Scientist: How does a small protein grip a site that combines a strand's exposed backbone, greasy side chains and scattered charges? The target is a dienelactone hydrolase domain-containing protein from Paniceae, and the design is a 63-residue minibinder.

Target: MAMQQSGSDKHSRASGRRAMASAQCFLCLTVLLAGTAATAKAERSECLDNPPDMSQRGGEAGVIFNDLPGGFRAYVTGAASSSRAIVLASDVFGFEAPLLRQIADKVSEAGYFVVVPDFFNGDYLDSSKNISEWIKLHSQVKAAKDAKPLFAAFKKEGKSIGVGGYCWGGKFSVEMGKTSDVKVVSISHPYIVTTDDMKEVKCPIEILGAQYDEVAPPKLVYQYVSVLRHRTEIPYYAKVFPGVAHGFACRYNTTDPFAVKTAEQALGLMIDWFDKYLK

Starting binder: MKKRKVRIRFDPDNPSDVEFSAEYGPDDDGEFSSDDIDEDDFDKYLDNLIKLYDKVQEIKKKK

Predicted starting complex, target first:
């Protein structure tokens, strides 16, 4: 009896489940593509659900800076002298959202220099626009290329850089995570992030999903983990939050204690992730 | 060296409340580590979560 393998492998191979697991991974990809078509229809709906409440402005600790490297204006908060910088990438509603700026301020309180760029140059998605046409004008891949000078400037200042992203910003963040410029990525309820993206990310990655998200459903989060578990060179963390939907982390109802508590948990996890991997 | 620690945590009463992580460093949560997790068991667990999600969605569509 050969004892080269531990008993665990032998105990697991009594059935045809390996063949089923491989076929199941192929079926999950097929369902993912079909879900992408349905997700595109649902994405238009959920991407416009619960737009930011602009009346919640107040108490901002940061300022608008109009001429960052790369030509960006941005909300900037935290000490410029910090050796650790965070870029927060917004959802499709853009960088003016009060809750997003409150998130940026809380991240800065954890010791980070925080920048929330205007990737859309004022052209935010709203109910008068078609998301399928809008995304052609505002590709996350293009935005990641356009942001290279910003990240280069931070590196030239000796800063270690992390990226956090919401929805649209989740894909931007993953694109930056494929480069050597970024040390850590955290994404919440992402939009257009695929399992192929998970094959290419080069840094620690956190994924914060929502139970009722039809844009990035729990099944897709499990499929991200299925890819990441085989990539032993990078740390990952993934969580599906119960009782919440797409947008929960950055455009939640501030009068709903459950929504507030859940969004604060996601924020805490993101800061903890940055603390672990940004030195 | 195998220093990467893999962890799975879920709520049995709400299977959608689930966490996965793989990190380097000591594991203080009950002293379990990824070295104790059978790769086939992890694959089965992920497959079961996907199947459970699909079953829940089928039930919702029939309502």

Colleague: The binder's second strand pairs with target residues Y236 to V240, while its helix lies against the target helix bearing K219, Y222 and R229. Residues numbered above 200 are the target's, and the rest are the binder's. All structures and shifts in binding here are computed predictions, unconfirmed by measurement.

Scientist: For the first round, tell me whether Y24W affects binding.

Colleague: It doesn't appear to, in the prediction. Tryptophan still rests on P235 but loses tyrosine's hydrogen bond to the T232 backbone, and the binder shifts. Y24 stays.

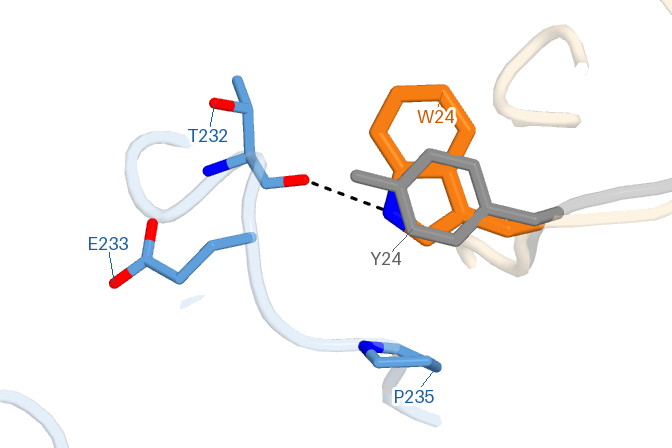
Y24W near target T232, E233 and P235, with the old side chain gray, the new one orange and target residues blue. Throughout, dashed lines are the polar contacts of just the one model drawn; the text follows the consensus of the predictions, so the two can differ.

Scientist: Do S16Y, F20L, D41E and F42L together compromise binding?

Colleague: No, they're a predicted improvement, and all carry forward. Y16 adds P218 to its Q211 contact. L20 leaves Y222 but keeps V225 and the backbone pairing with A238. L42 still meets R229, and position 41 has no lasting contact. The binder shifts, and E39 and D43 engage R229 further. The fit may be closer, but no single change can take the credit.

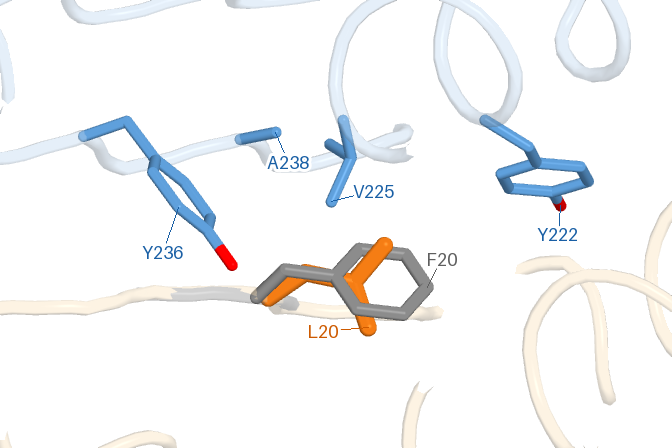
F20L with target Y222, V225, Y236 and A238.

Scientist: Is the variant with N14S, V18L, I50V and K60R going to bind worse?

Colleague: Yes, it's predicted to be far worse, and is dropped. V18 normally pairs with V240 and I50 covers K219 and Y222, while N14 and K60 only graze the target. The variant can't be placed reliably, so the cause is unclear.

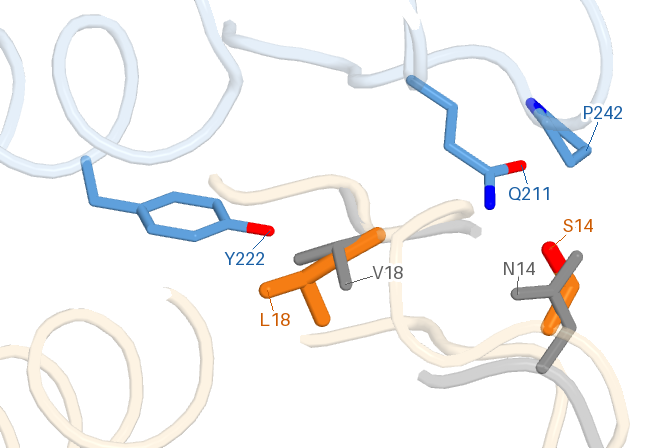
V18L and N14S overlaid on the earlier pose, near target Q211, Y222 and P242.

Scientist: What's the likely effect of R4W, P15F, L20Y and L46W?

Colleague: A large predicted loss, with no trustworthy bound structure, so none is kept. Both leucines sit against V225, where bigger rings might crowd the interface. Replacing R4 also puts its hydrogen bonds to the target backbone at risk.

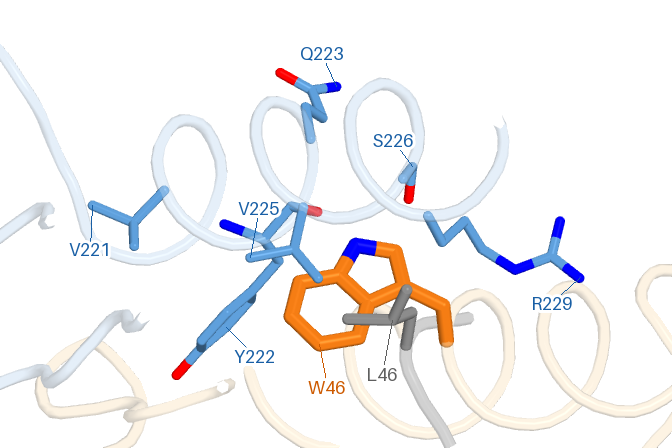
L46W overlaid on the earlier pose, with target V221, Y222, Q223, V225, S226 and R229.

Scientist: Weaker or stronger: the binder with V56D?

Colleague: Much stronger, as modelled, and it becomes the best design so far. Neither side chain holds on to the target, so contacts don't explain the gain.

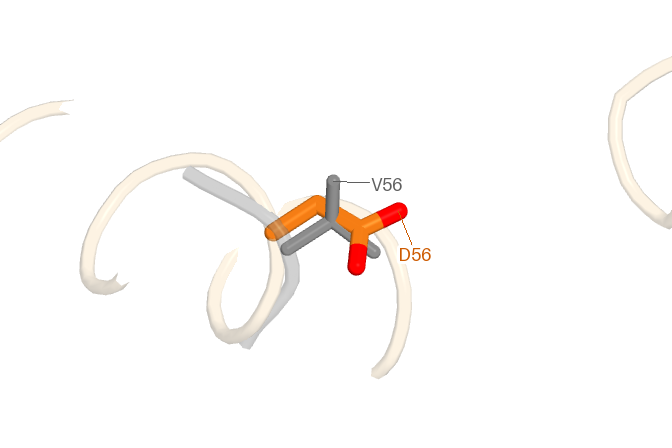
V56D, with no target residue close enough to draw.

Scientist: If R4Q were the only difference from that design, would binding remain the same?

Colleague: No, it's predicted to fall sharply, so R4 stays. Arginine hydrogen-bonds to the backbone of R231 and T232, whereas the shorter, neutral glutamine merely brushes that loop. E23 also loses W273 and Y277. Reach or positive charge may matter at position 4.

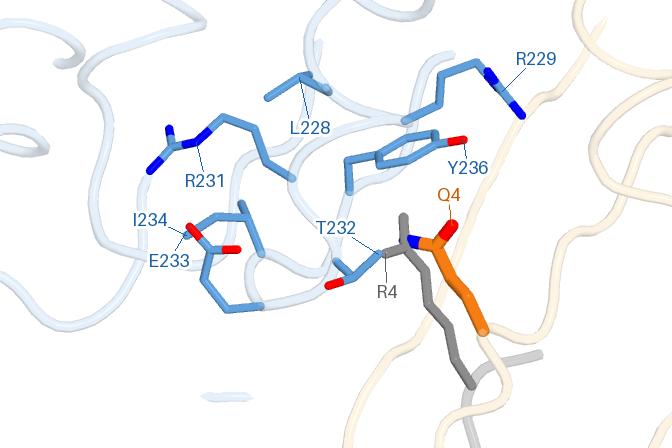
R4Q beside target R229, R231, T232 and I234.

Scientist: Tell me whether L20R, E23L, L49M and Y53M affect binding.

Colleague: They seem to: predicted binding weakens greatly, and they're discarded. The binder docks differently. Both methionines touch the target helix, but R20 loses V225 and the A238 pairing, and L23 loses all of glutamate's contacts, including the K276 salt bridge. Putting charge in a greasy spot while removing it from a polar one is a plausible cause.

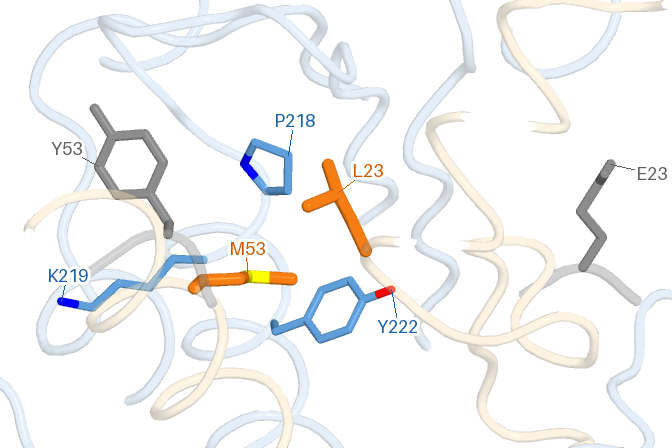
Y53M and E23L, with the old binder overlaid on the new pose and target P218, K219 and Y222 drawn.

Scientist: Do R4M, E23I, D43E and D54Y compromise binding?

Colleague: Yes, severely in the prediction, so they're left behind. E43 preserves the salt bridge to R229, but I23 and Y54 give up those to K276 and K219, and M4 loses arginine's hydrogen bonds. All still touch the target, which suggests that packing can't replace these polar links.

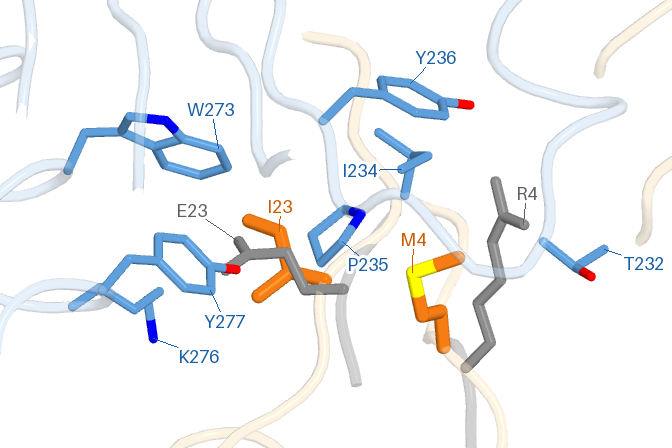
R4M and E23I with target T232, I234, P235, W273 and K276.

Scientist: Is the variant with R4Q, V18I, L20Y and Y24N going to bind worse?

Colleague: Yes, it's expected to be far worse, and isn't kept. The original residues bond to the target backbone along its strand and loop, but the variant has no dependable placement to compare. R4Q is damaging alone and may be enough to explain this.

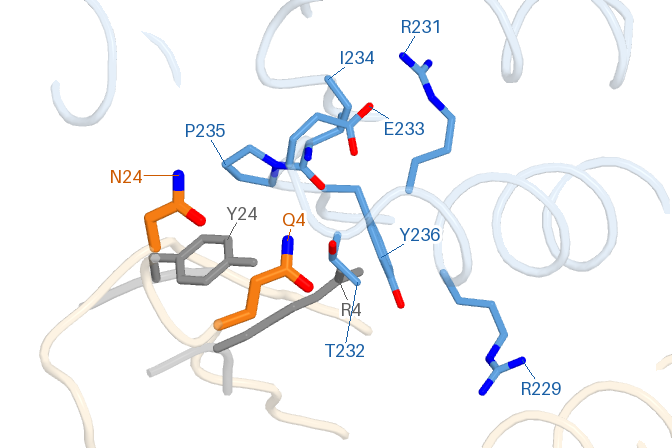
R4Q and Y24N overlaid on the earlier pose, near target R231, T232 and P235.

Scientist: What's the likely effect of R4K?

Colleague: Likely no real difference in predicted binding, so R4 remains. Lysine bonds to the backbone of R229 instead of R231 and T232. E23 loses W273 and Y277, just as with R4Q, so glutamine's deficit more probably lies in lacking a positive group that reaches the backbone.

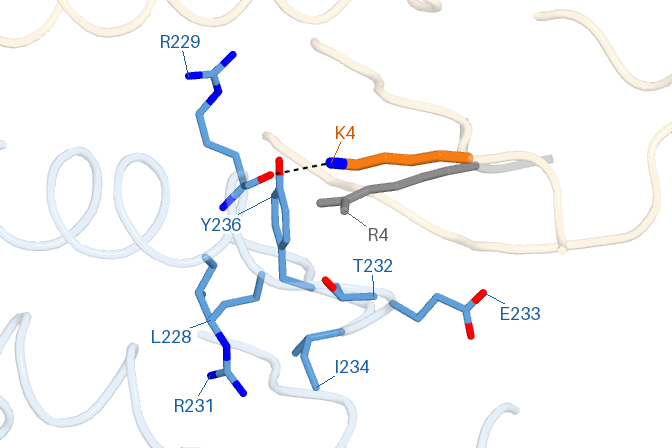
R4K beside target R229, R231 and T232.

Scientist: Weaker or stronger: the binder with F10L, G30N, F32E and D47E?

Colleague: Stronger, by prediction, and all four are adopted. None of these positions steadily touches the target before or after, though N14 now settles against P242. Any benefit is presumably indirect.

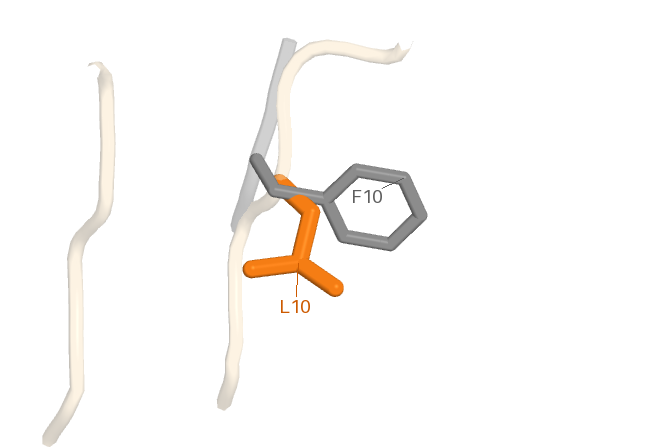
F10L, with no target residue close enough to draw.

Scientist: If K2L, G25V and Y45A were the only differences, would binding remain the same?

Colleague: No, it's computed to increase, making this the best design so far. These positions also lack lasting target contacts. Valine generally suits a strand better than glycine, but this round doesn't isolate that effect.

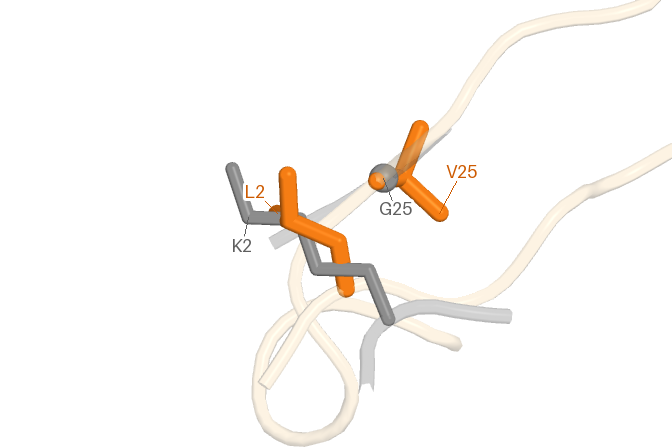
K2L and G25V, with no target residue close enough to draw.

Scientist: Tell me whether V18L, L42K and D43A affect binding.

Colleague: They seem to: modelled binding weakens greatly, and they're dropped. L18 keeps the V240 pairing and gains Y222, but K42 leaves R229 and A43 can't form aspartate's salt bridge to it. Y53 also loses P217. Removing an acid and adding a lysine near the target's arginine probably hurts, although L18 can't be cleared, since both variants carrying it fare badly.

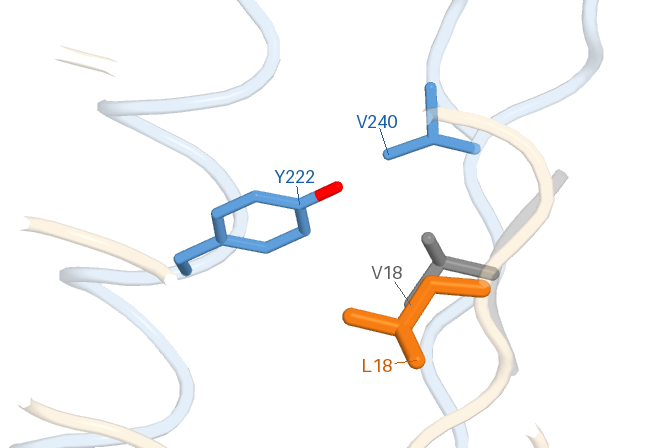
V18L with target Y222 and V240.

Scientist: Does Y24W compromise binding relative to the best design so far?

Colleague: No, it's predicted to match it, and Y24 stays. This time tryptophan keeps the hydrogen bond to the T232 backbone, so either ring seems acceptable.

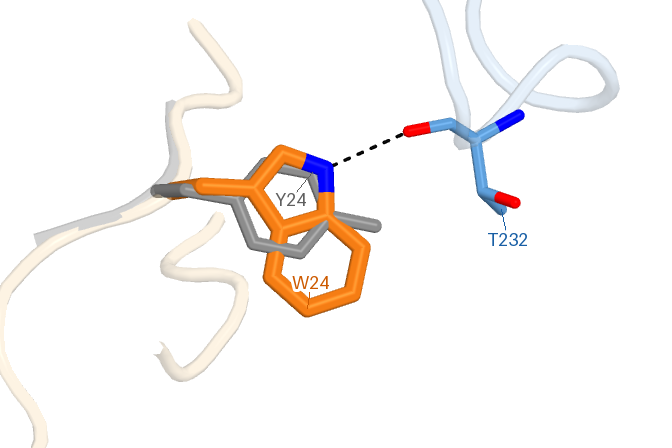
Y24W beside target T232.

Scientist: Is the variant with R4M, N14W, S21W and I50T going to bind worse?

Colleague: Yes, worse in the prediction, so it's set aside. The tryptophans find only the existing partners, P242 and Y237. M4 loosens from T232, T50 loses Y222, and E19's salt bridge to K239 disappears. The added bulk apparently doesn't repay those losses.

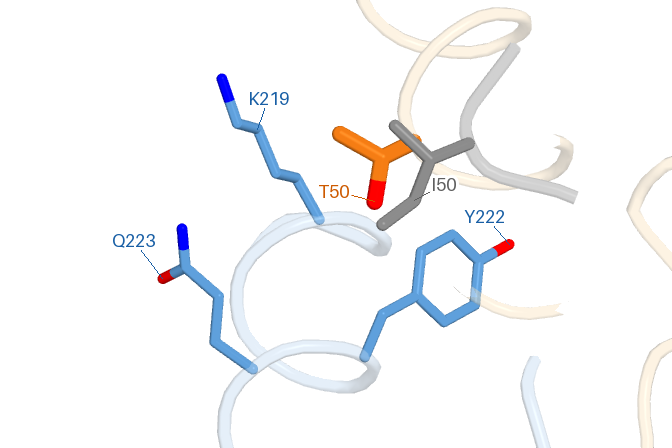
I50T with target K219, Y222 and Q223.

Scientist: What's the likely effect of N14D?

Colleague: No real difference is predicted, so N14 remains. The two side chains are similar in shape and both lean on P242, a contact that seems indifferent to the charge.

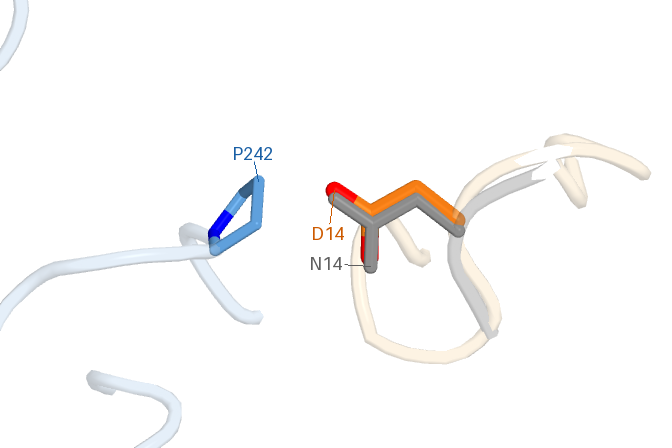
N14D beside target P242.

Scientist: Weaker or stronger: the binder with I8V, Y24W and D38T?

Colleague: Neither, as modelled, and they aren't adopted. Positions 8 and 38 stay out of steady contact. W24 keeps the bond to T232 and adds packing there, while E23 slips off W273.

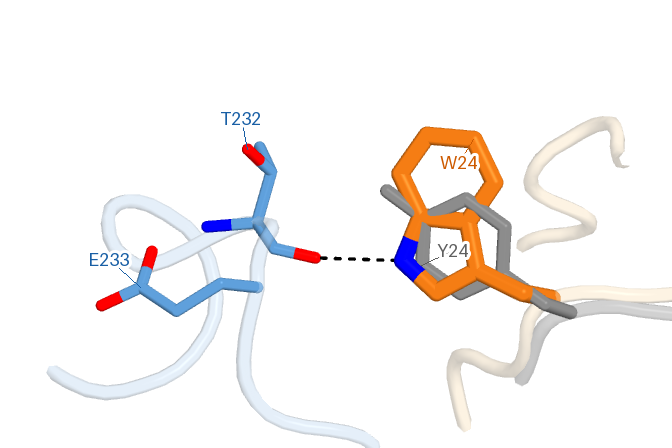
Y24W with target T232 and E233.

Scientist: Which design is best overall?

Colleague: The one combining S16Y, F20L, D41E and F42L with V56D, then F10L, G30N, F32E and D47E, then K2L, G25V and Y45A. It is predicted to bind far better than the start, with a confidently modelled interface.

Final binder: MLKRKVRIRLDPDNPYDVELSAEYVPDDDNEESSDDIDEDELDKALENLIKLYDKDQEIKKKK

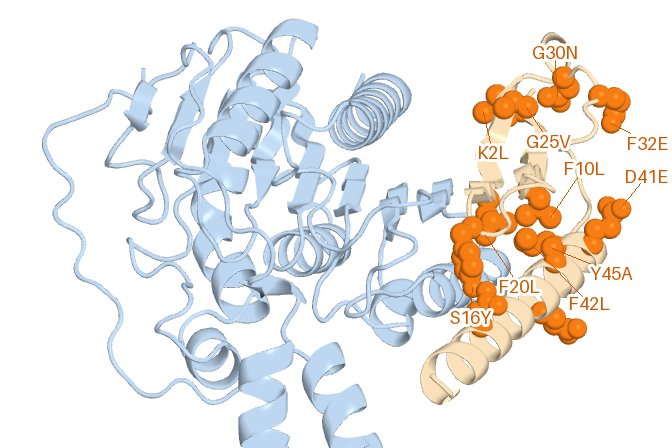
The final complex, with the target pale blue, the binder pale orange and side chains that differ from the start as orange spheres.

Scientist: So what does this target want from a binder?

Colleague: The predictions favor a strand whose positions 18, 20 and 22 pair with the backbone of V240, A238 and Y236. Beside it, L20, L46, L49 and I50 cover the patch around Y222 and V225, while Y16 and Y53 lay rings against P218. Acids answer the target's positive charges: D17 and E19 at K239, E23 at K276, E39 and D43 at R229, and D54 at K219. Position 4 does best with arginine or lysine, and position 24 accepts tyrosine or tryptophan.

They disfavor glutamine at 4 and, judging only from combined changes, tyrosine or arginine at 20, tryptophan at 46, and removal of the bridging acids. Several predicted gains come from positions with no steady target contact, so the rest of the binder deserves attention too.